Researcher: The target is StyB, the NADH-dependent flavin reductase subunit of styrene monooxygenase.

Target sequence: MQRASPASFREAASRFATGVTVLTALDEHGRVCGMTANSFVTVSLSPPTVLVSVKPGRVHRAISATGRYCVNVLPDHGRELSRHFASQPNTGATPDCEIVDGLPRLQGCLAYFACEVIQYVDVSDHTLIIAEVSTCDHRDTTPLVFFSSRYHRGAGVPVER

Starting minibinder: SDTDYFEEESAEALLAALRSILTPAQLAEIAAAFSRGEGRVYRWRDRSGRRVRVNVFRSPENGTYQAYIPYLPSRSARRR

The predicted pose of the binder on its target:
Amino acid sequence: MQRASPASFREAASRFATGVTVLTALDEHGRVCGMTANSFVTVSLSPPTVLVSVKPGRVHRAISATGRYCVNVLPDHGRELSRHFASQPNTGATPDCEIVDGLPRLQGCLAYFACEVIQYVDVSDHTLIIAEVSTCDHRDTTPLVFFSSRYHRGAGVPVER
Amino acid sequence: SDTDYFEEESAEALLAALRSILTPAQLAEIAAAFSRGEGRVYRWRDRSGRRVRVNVFRSPENGTYQAYIPYLPSRSARRR
Repeated sequence: MQRASPASFREAASRFATGVTVLTALDEHGRVCGMTANSFVTVSLSPPTVLVSVKPGRVHRAISATGRYCVNVLPDHGRELSRHFASQPNTGATPDCEIVDGLPRLQGCLAYFACEVIQYVDVSDHTLIIAEVSTCDHRDTTPLVFFSSRYHRGAGVPVER
Repeated sequence: SDTDYFEEESAEALLAALRSILTPAQLAEIAAAFSRGEGRVYRWRDRSGRRVRVNVFRSPENGTYQAYIPYLPSRSARRR
């Protein structure tokens, strides 16, 4: 079976604009760890269910050890947060966060989801982690957007009907 | 911490290691999930009646089968 090249796939995939999230969890020593992800999907409303695709690493281990994590949706000024958690997926310095119901929540985010894992599905070199949302919250502000391999501030002007 | 951890080279070996904690019915559910290529999180009572959250999966890092089993506080303990 013929497959698309990795380069062609990456180019095409980059045209799908996404928000930017940081997944946060407590590791086995109670320390905060996190990773930047743009693979966040809202799967179902009833029950409230989300999905993320996670590569192997410290955050995957922390989520697996506890069955819990937080999704933090980054605001338009969150580029440095995104870069921090994207580089060497487990950087040492932790930005300001608050522990809420045993989960790390990054300050300044426009939304968060407290997630309780229900299922792991292995796909190639990633794990799809499916979780029910126990609590979530939001604020009315503009997002950090990832499109064409670049960060953008905000979602632009709404399109009238 | 109050979390049991298991890591084995096969699903069969992991299930054998969990036999001291989980019932045969619970082990069968885990086996079925692994046969579908899935990991699961179960909220159960173990053989001794303690409330547990059983996290089972195959590690993408090294292919081993792993279980994390944190023991959950009782409802009366949580109210304190």

Modeller: Every structure and binding outcome here comes from a prediction, and none from a measurement.

Researcher: The first swap is V41G. The binder's V41 sits in its second strand, resting against target V117 and Y120 and making a backbone hydrogen bond with I118. Which way does binding move?

Modeller: Upward: predicted binding improves, and this becomes the running best. G41 keeps the backbone bond and gives up the side-chain packing. Binder R40 gains a hydrogen bond to the target's I118 backbone, while binder R53 loses one to the T66 backbone. Removing the side chain may let the binder and target strands settle together more comfortably.

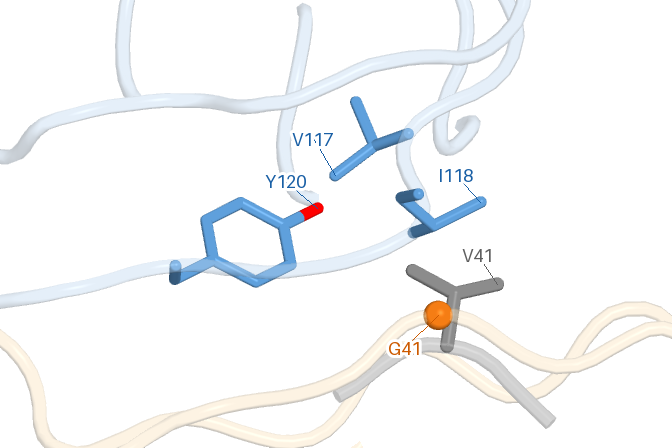
V41G beside target V117, I118 and Y120, with the old side chain in gray, the new residue in orange and target residues in blue. Only one of the repeated predictions is pictured each time, with dashes for its possible hydrogen bonds; the text counts only contacts that most of the models share.

Researcher: Binder P60, in a loop, lies against target P56 and H60. Would P60L help or hurt the interaction?

Modeller: Neither, really, in the prediction, so the running best keeps proline. Leucine still touches target P56 but trades H60 for D122 and H126, and binder P70 picks up packing against target T66. The gains and losses may roughly cancel.

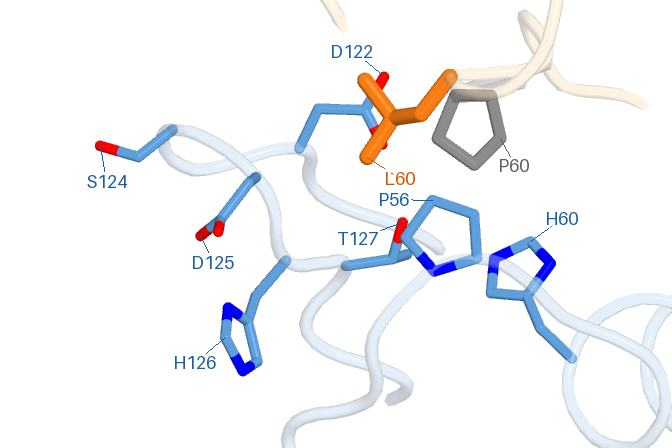
P60L with target residues including P56, H60, D122 and H126.

Researcher: Binder G39, in the second strand, pairs backbone to backbone with target Y120. Does G39V reduce affinity?

Modeller: Yes, predicted affinity drops sharply, and glycine stays. The variant has no reliable placement on the target, so there are no new contacts to read. A branched side chain may crowd the strand pairing, or the backbone may need a shape that glycine adopts more easily.

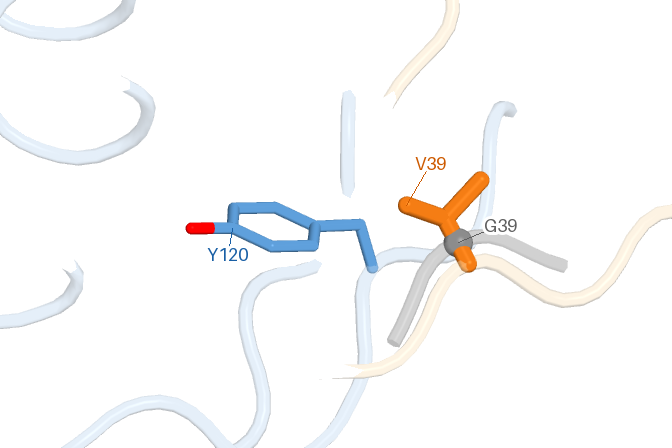
G39V with target Y120.

Researcher: The binder's loop residue E61 touches target R61 and forms a salt bridge with it. E61R: keep or toss?

Modeller: Toss; predicted binding is much worse, and no convincing arrangement of the complex emerges. The swap puts a positive charge where a negative one faced the target's arginine, so attraction presumably turns into repulsion.

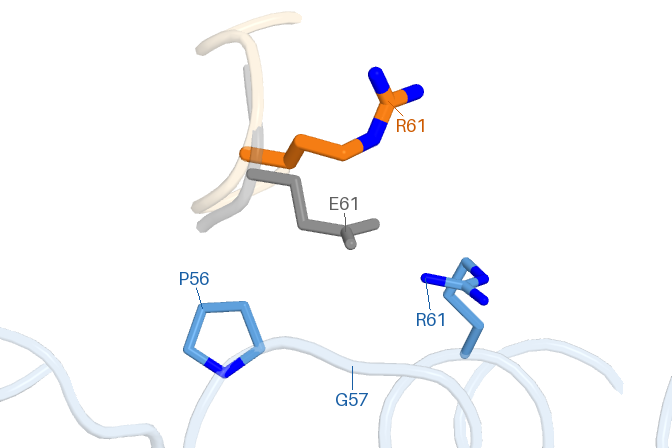
E61R with target P56, G57 and R61.

Researcher: Binder E38, in the loop just before the second strand, hydrogen bonds to target Q119. What is the expected outcome of E38M?

Modeller: Probably unchanged binding, and the running best retains glutamate. Methionine lies against Q119 instead of bonding to it. Nonpolar contact seems to serve about as well here, which suggests that neither the charge nor that hydrogen bond is essential.

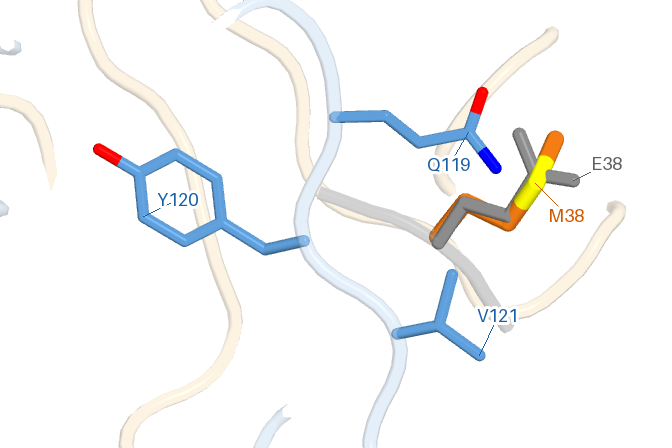
E38M with target Q119, Y120 and V121.

Researcher: Back to binder G39 and its backbone bond with target Y120. What happens to affinity with G39W?

Modeller: Predicted affinity falls steeply, so the swap is dropped. As with valine, the binder finds no dependable position. Both a small branched side chain and a large aromatic one fail, consistent with a site that needs glycine's compactness or its backbone freedom.

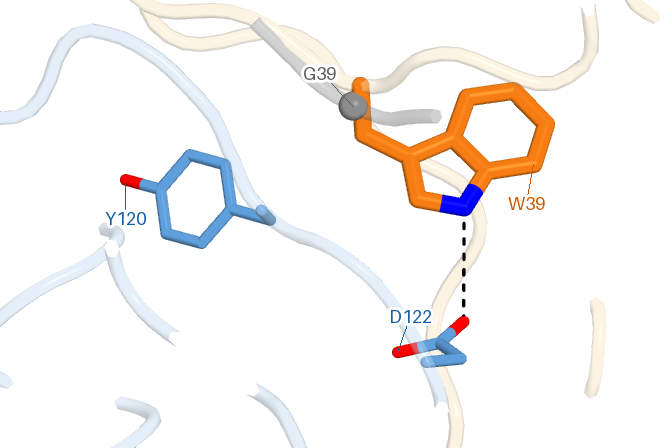
G39W with target Y120 and D122.

Researcher: Binder P70, in the fourth strand, only grazes target A65 and T66. In which direction does P70H shift binding?

Modeller: Predicted binding goes up, and H70 joins G41 in the running best. Histidine hydrogen bonds to the backbone of target A65 and packs against T66. Both lie at the end of a helix, where backbone carbonyls often lack partners. Histidine can donate a hydrogen bond and proline cannot, which probably contributes to the gain.

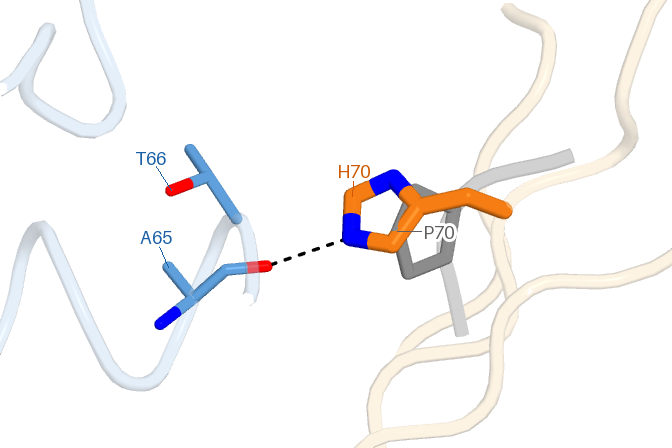
P70H with target A65 and T66.

Researcher: Binder S1, at the start of the first strand, has no lasting contact with the target. Does S1D help or hurt?

Modeller: It makes no real difference to predicted binding and is not carried forward. Aspartate also makes no consistent contact, so its charge is probably too far from the target to matter.

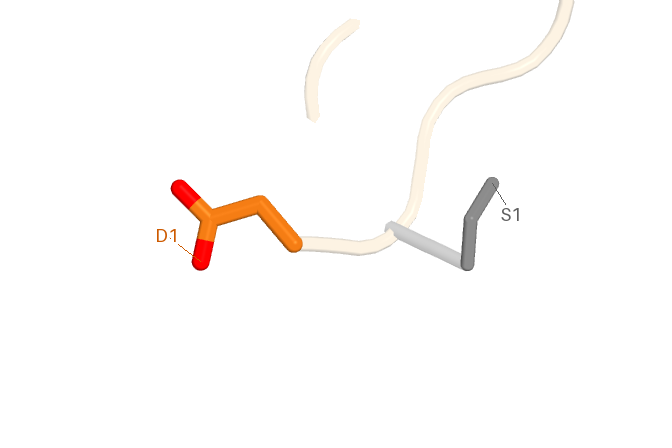
S1D, with the old binder overlaid on the new pose and no target residue near enough to draw.

Researcher: P60L comes up again, now with H70 in the binder. The proline still rests on target P56 and H60. Does the swap lower affinity?

Modeller: Yes, this time predicted affinity decreases, and proline remains. Leucine touches target P56 and D122, losing H60 without picking up H126. The earlier variant also gained packing on T66, which H70 already supplies here. There may now be less to offset the loss of proline's contact and stiffness, so a neutral swap need not stay neutral in another background.

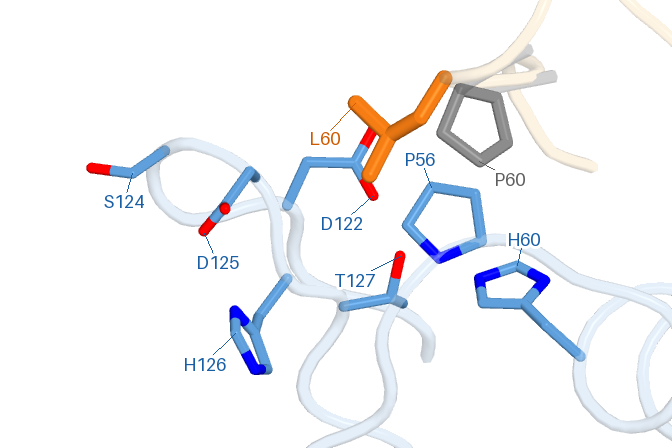
P60L in the H70 binder, with target residues including P56, H60, D122 and H126.

Researcher: Binder G41 contacts the target only through its backbone bond with I118. Is G41A one to keep or toss?

Modeller: Toss; modelled binding worsens greatly. Alanine keeps that bond and adds packing against target V117 and I118, but binder N55 loses its hydrogen bond to target Y120. Even a methyl group may shift the sheet enough to disturb a neighboring contact. Size alone is not the explanation, though, since the larger valine carried a milder penalty in the starting design.

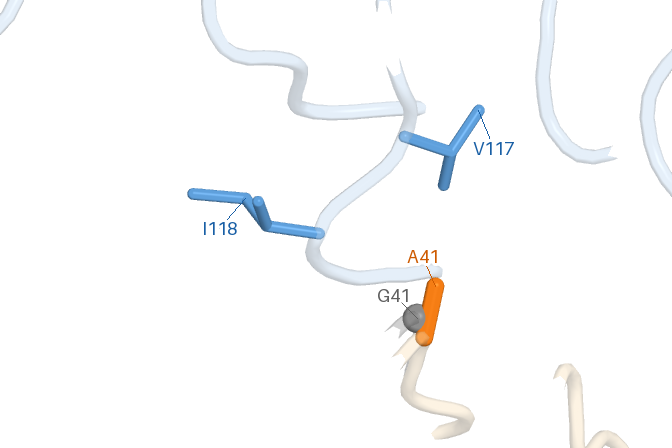
G41A with target V117 and I118.

Researcher: Binder F57, in the third strand, packs against target S64 and Y120. What should we expect from F57T?

Modeller: Probably diminished binding, so phenylalanine stays. Threonine still touches both residues and adds a hydrogen bond to the S64 backbone. The broad aromatic ring likely covers this patch between the target's helix and strand better than a small polar side chain does, and the extra bond does not compensate.

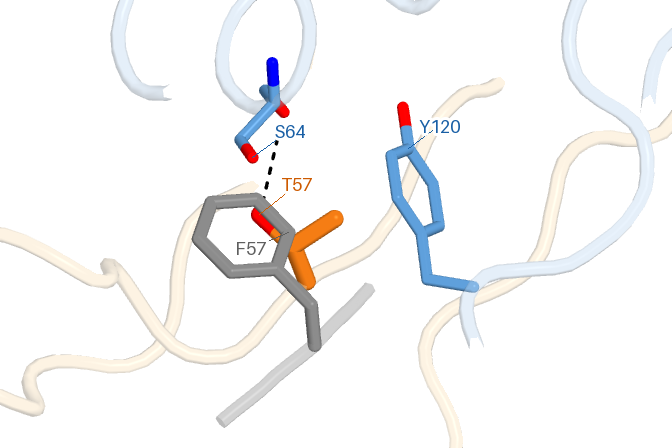
F57T with target S64 and Y120.

Researcher: Binder Y68, in the fourth strand, leans on target A65. What happens to affinity when Y68H is introduced?

Modeller: It falls in the prediction, and the running best keeps tyrosine. Histidine preserves the contact and gains a hydrogen bond to the A65 backbone, so the contacts alone do not explain the loss. Perhaps the larger ring covers the surface better, or a second histidine adds little where binder H70 already bonds to that backbone.

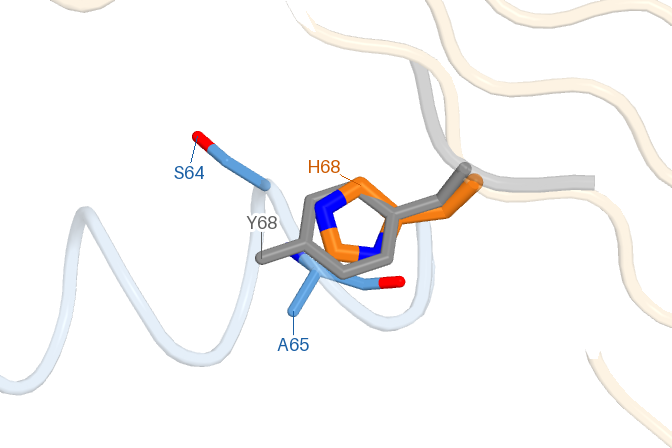
Y68H with target S64 and A65.

Researcher: Binder R43, in the second strand, makes a salt bridge with target E116. Which way does binding go with R43N?

Modeller: Sharply downward in the prediction, so arginine is retained. The binder takes up a different pose, in which N43 hydrogen bonds to the backbone of target Y120. Asparagine is short and uncharged and cannot replace the salt bridge, which probably helps hold the strands in register.

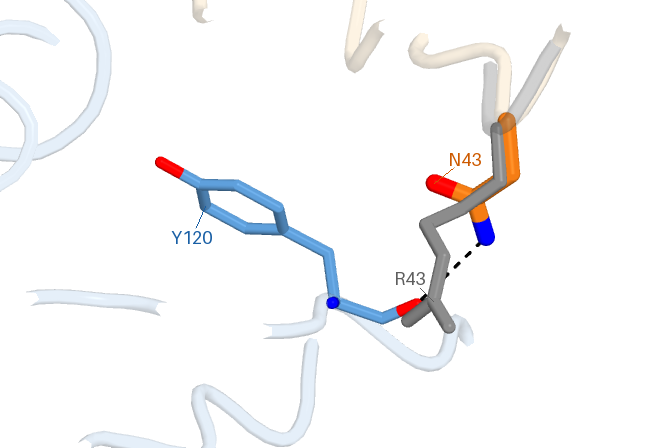
R43N with target Y120, the old binder overlaid on the new pose.

Researcher: Binder Y42, also in the second strand, makes no persistent contact with the target. Would Y42A help or hurt?

Modeller: It is predicted to help, and A42 enters the running best alongside G41 and H70. The alanine only brushes target V117. Elsewhere, binder E38 gains packing on target V121, while binder R40 loses its packing on Q119 and binder E61 its packing on P56. These shifts do not clearly account for the improvement. Removing the ring may act indirectly, by changing how the strand sits.

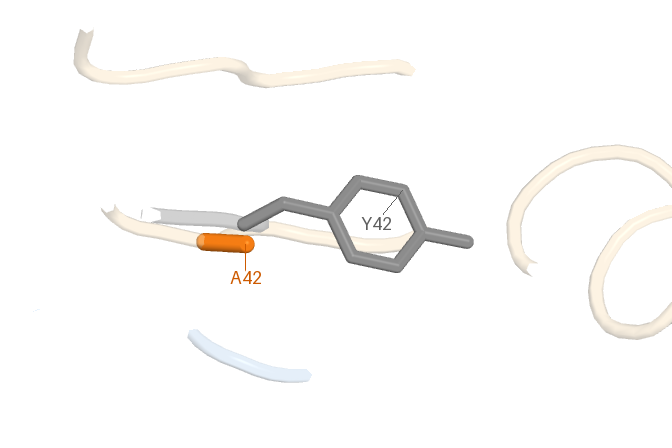
Y42A, with no target residue close enough to be drawn.

Researcher: Binder R53, in the third strand, forms a salt bridge with target E116 and packs against target R68, close to its like charge. Does R53Q reduce affinity?

Modeller: Yes, by a large margin in the prediction, and R53 stays. Glutamine touches target G67, and binder E61 regains contact with target P56, but the salt bridge and the R68 packing are gone. Those interactions apparently outweigh any repulsion between the two arginines.

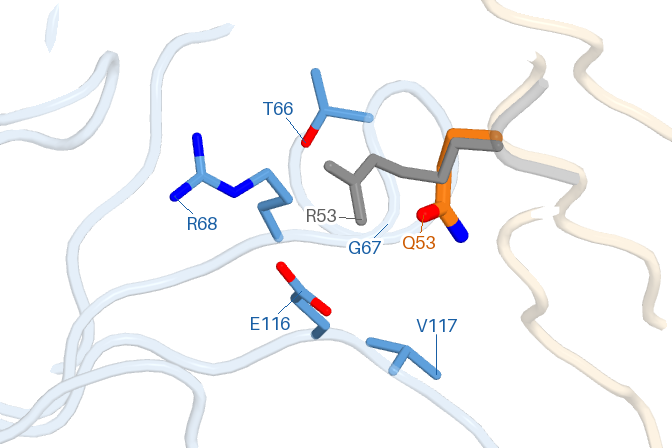
R53Q with target residues including G67, R68 and E116.

Researcher: Binder G41 again, with its backbone bond to target I118. G41N: keep or toss?

Modeller: Toss; predicted binding is far weaker, and the complex has no trustworthy pose. Asparagine can often adopt backbone shapes that suit glycine, so its failure hints at a shortage of room, or at the cost of burying a polar group there. Glycine fares better than valine, alanine and asparagine at this position.

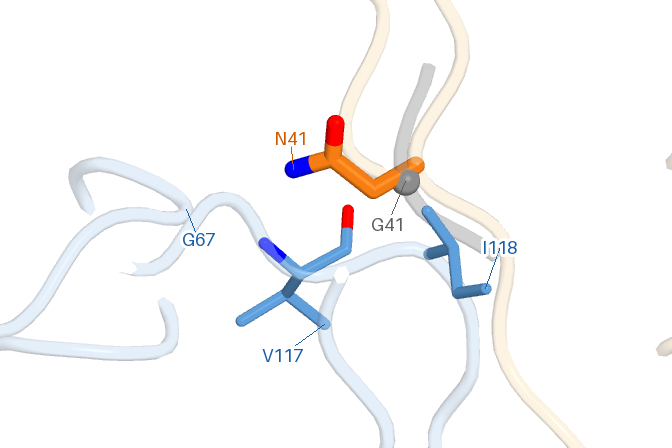
G41N with target G67, V117 and I118.

Researcher: Which design is best overall?

Modeller: The one carrying V41G, Y42A and P70H. Its predicted binding is far better than that of the starting design, and its interface is modelled with confidence.

Final sequence: SDTDYFEEESAEALLAALRSILTPAQLAEIAAAFSRGEGRGARWRDRSGRRVRVNVFRSPENGTYQAYIHYLPSRSARRR

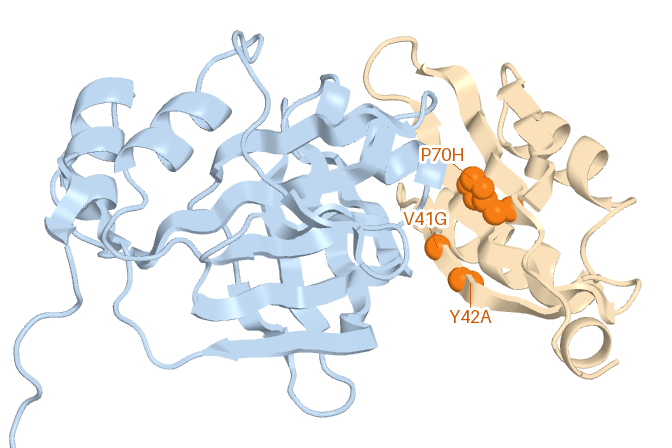
The whole final complex, with the target in pale blue, the binder in pale orange and the side chains that differ from the start as orange spheres.

Researcher: So what does this target want from a binder?

Modeller: The predictions favor a strand that pairs backbone to backbone with target I118 and Y120, with glycine at binder positions 39 and 41. Binder N55 adds a hydrogen bond to Y120, though it was never swapped itself. Around that pairing, they favor complementary charges: arginines at binder 43 and 53 for target E116, and glutamate at binder 61 for target R61.

Along the target's helix, they favor aromatic rings, with binder F57 over S64 and Y120 and binder Y68 against A65, plus a hydrogen bond donor, binder H70, for the A65 backbone. Proline suits binder position 60, against target P56 and H60, and alanine does better than tyrosine at binder 42. Binder positions 1 and 38 tolerate the swaps tried.

The predictions argue against putting side chains on the two glycines, removing or reversing the charges in the salt bridges, and trading F57 or Y68 for a smaller polar residue, even one that adds a hydrogen bond.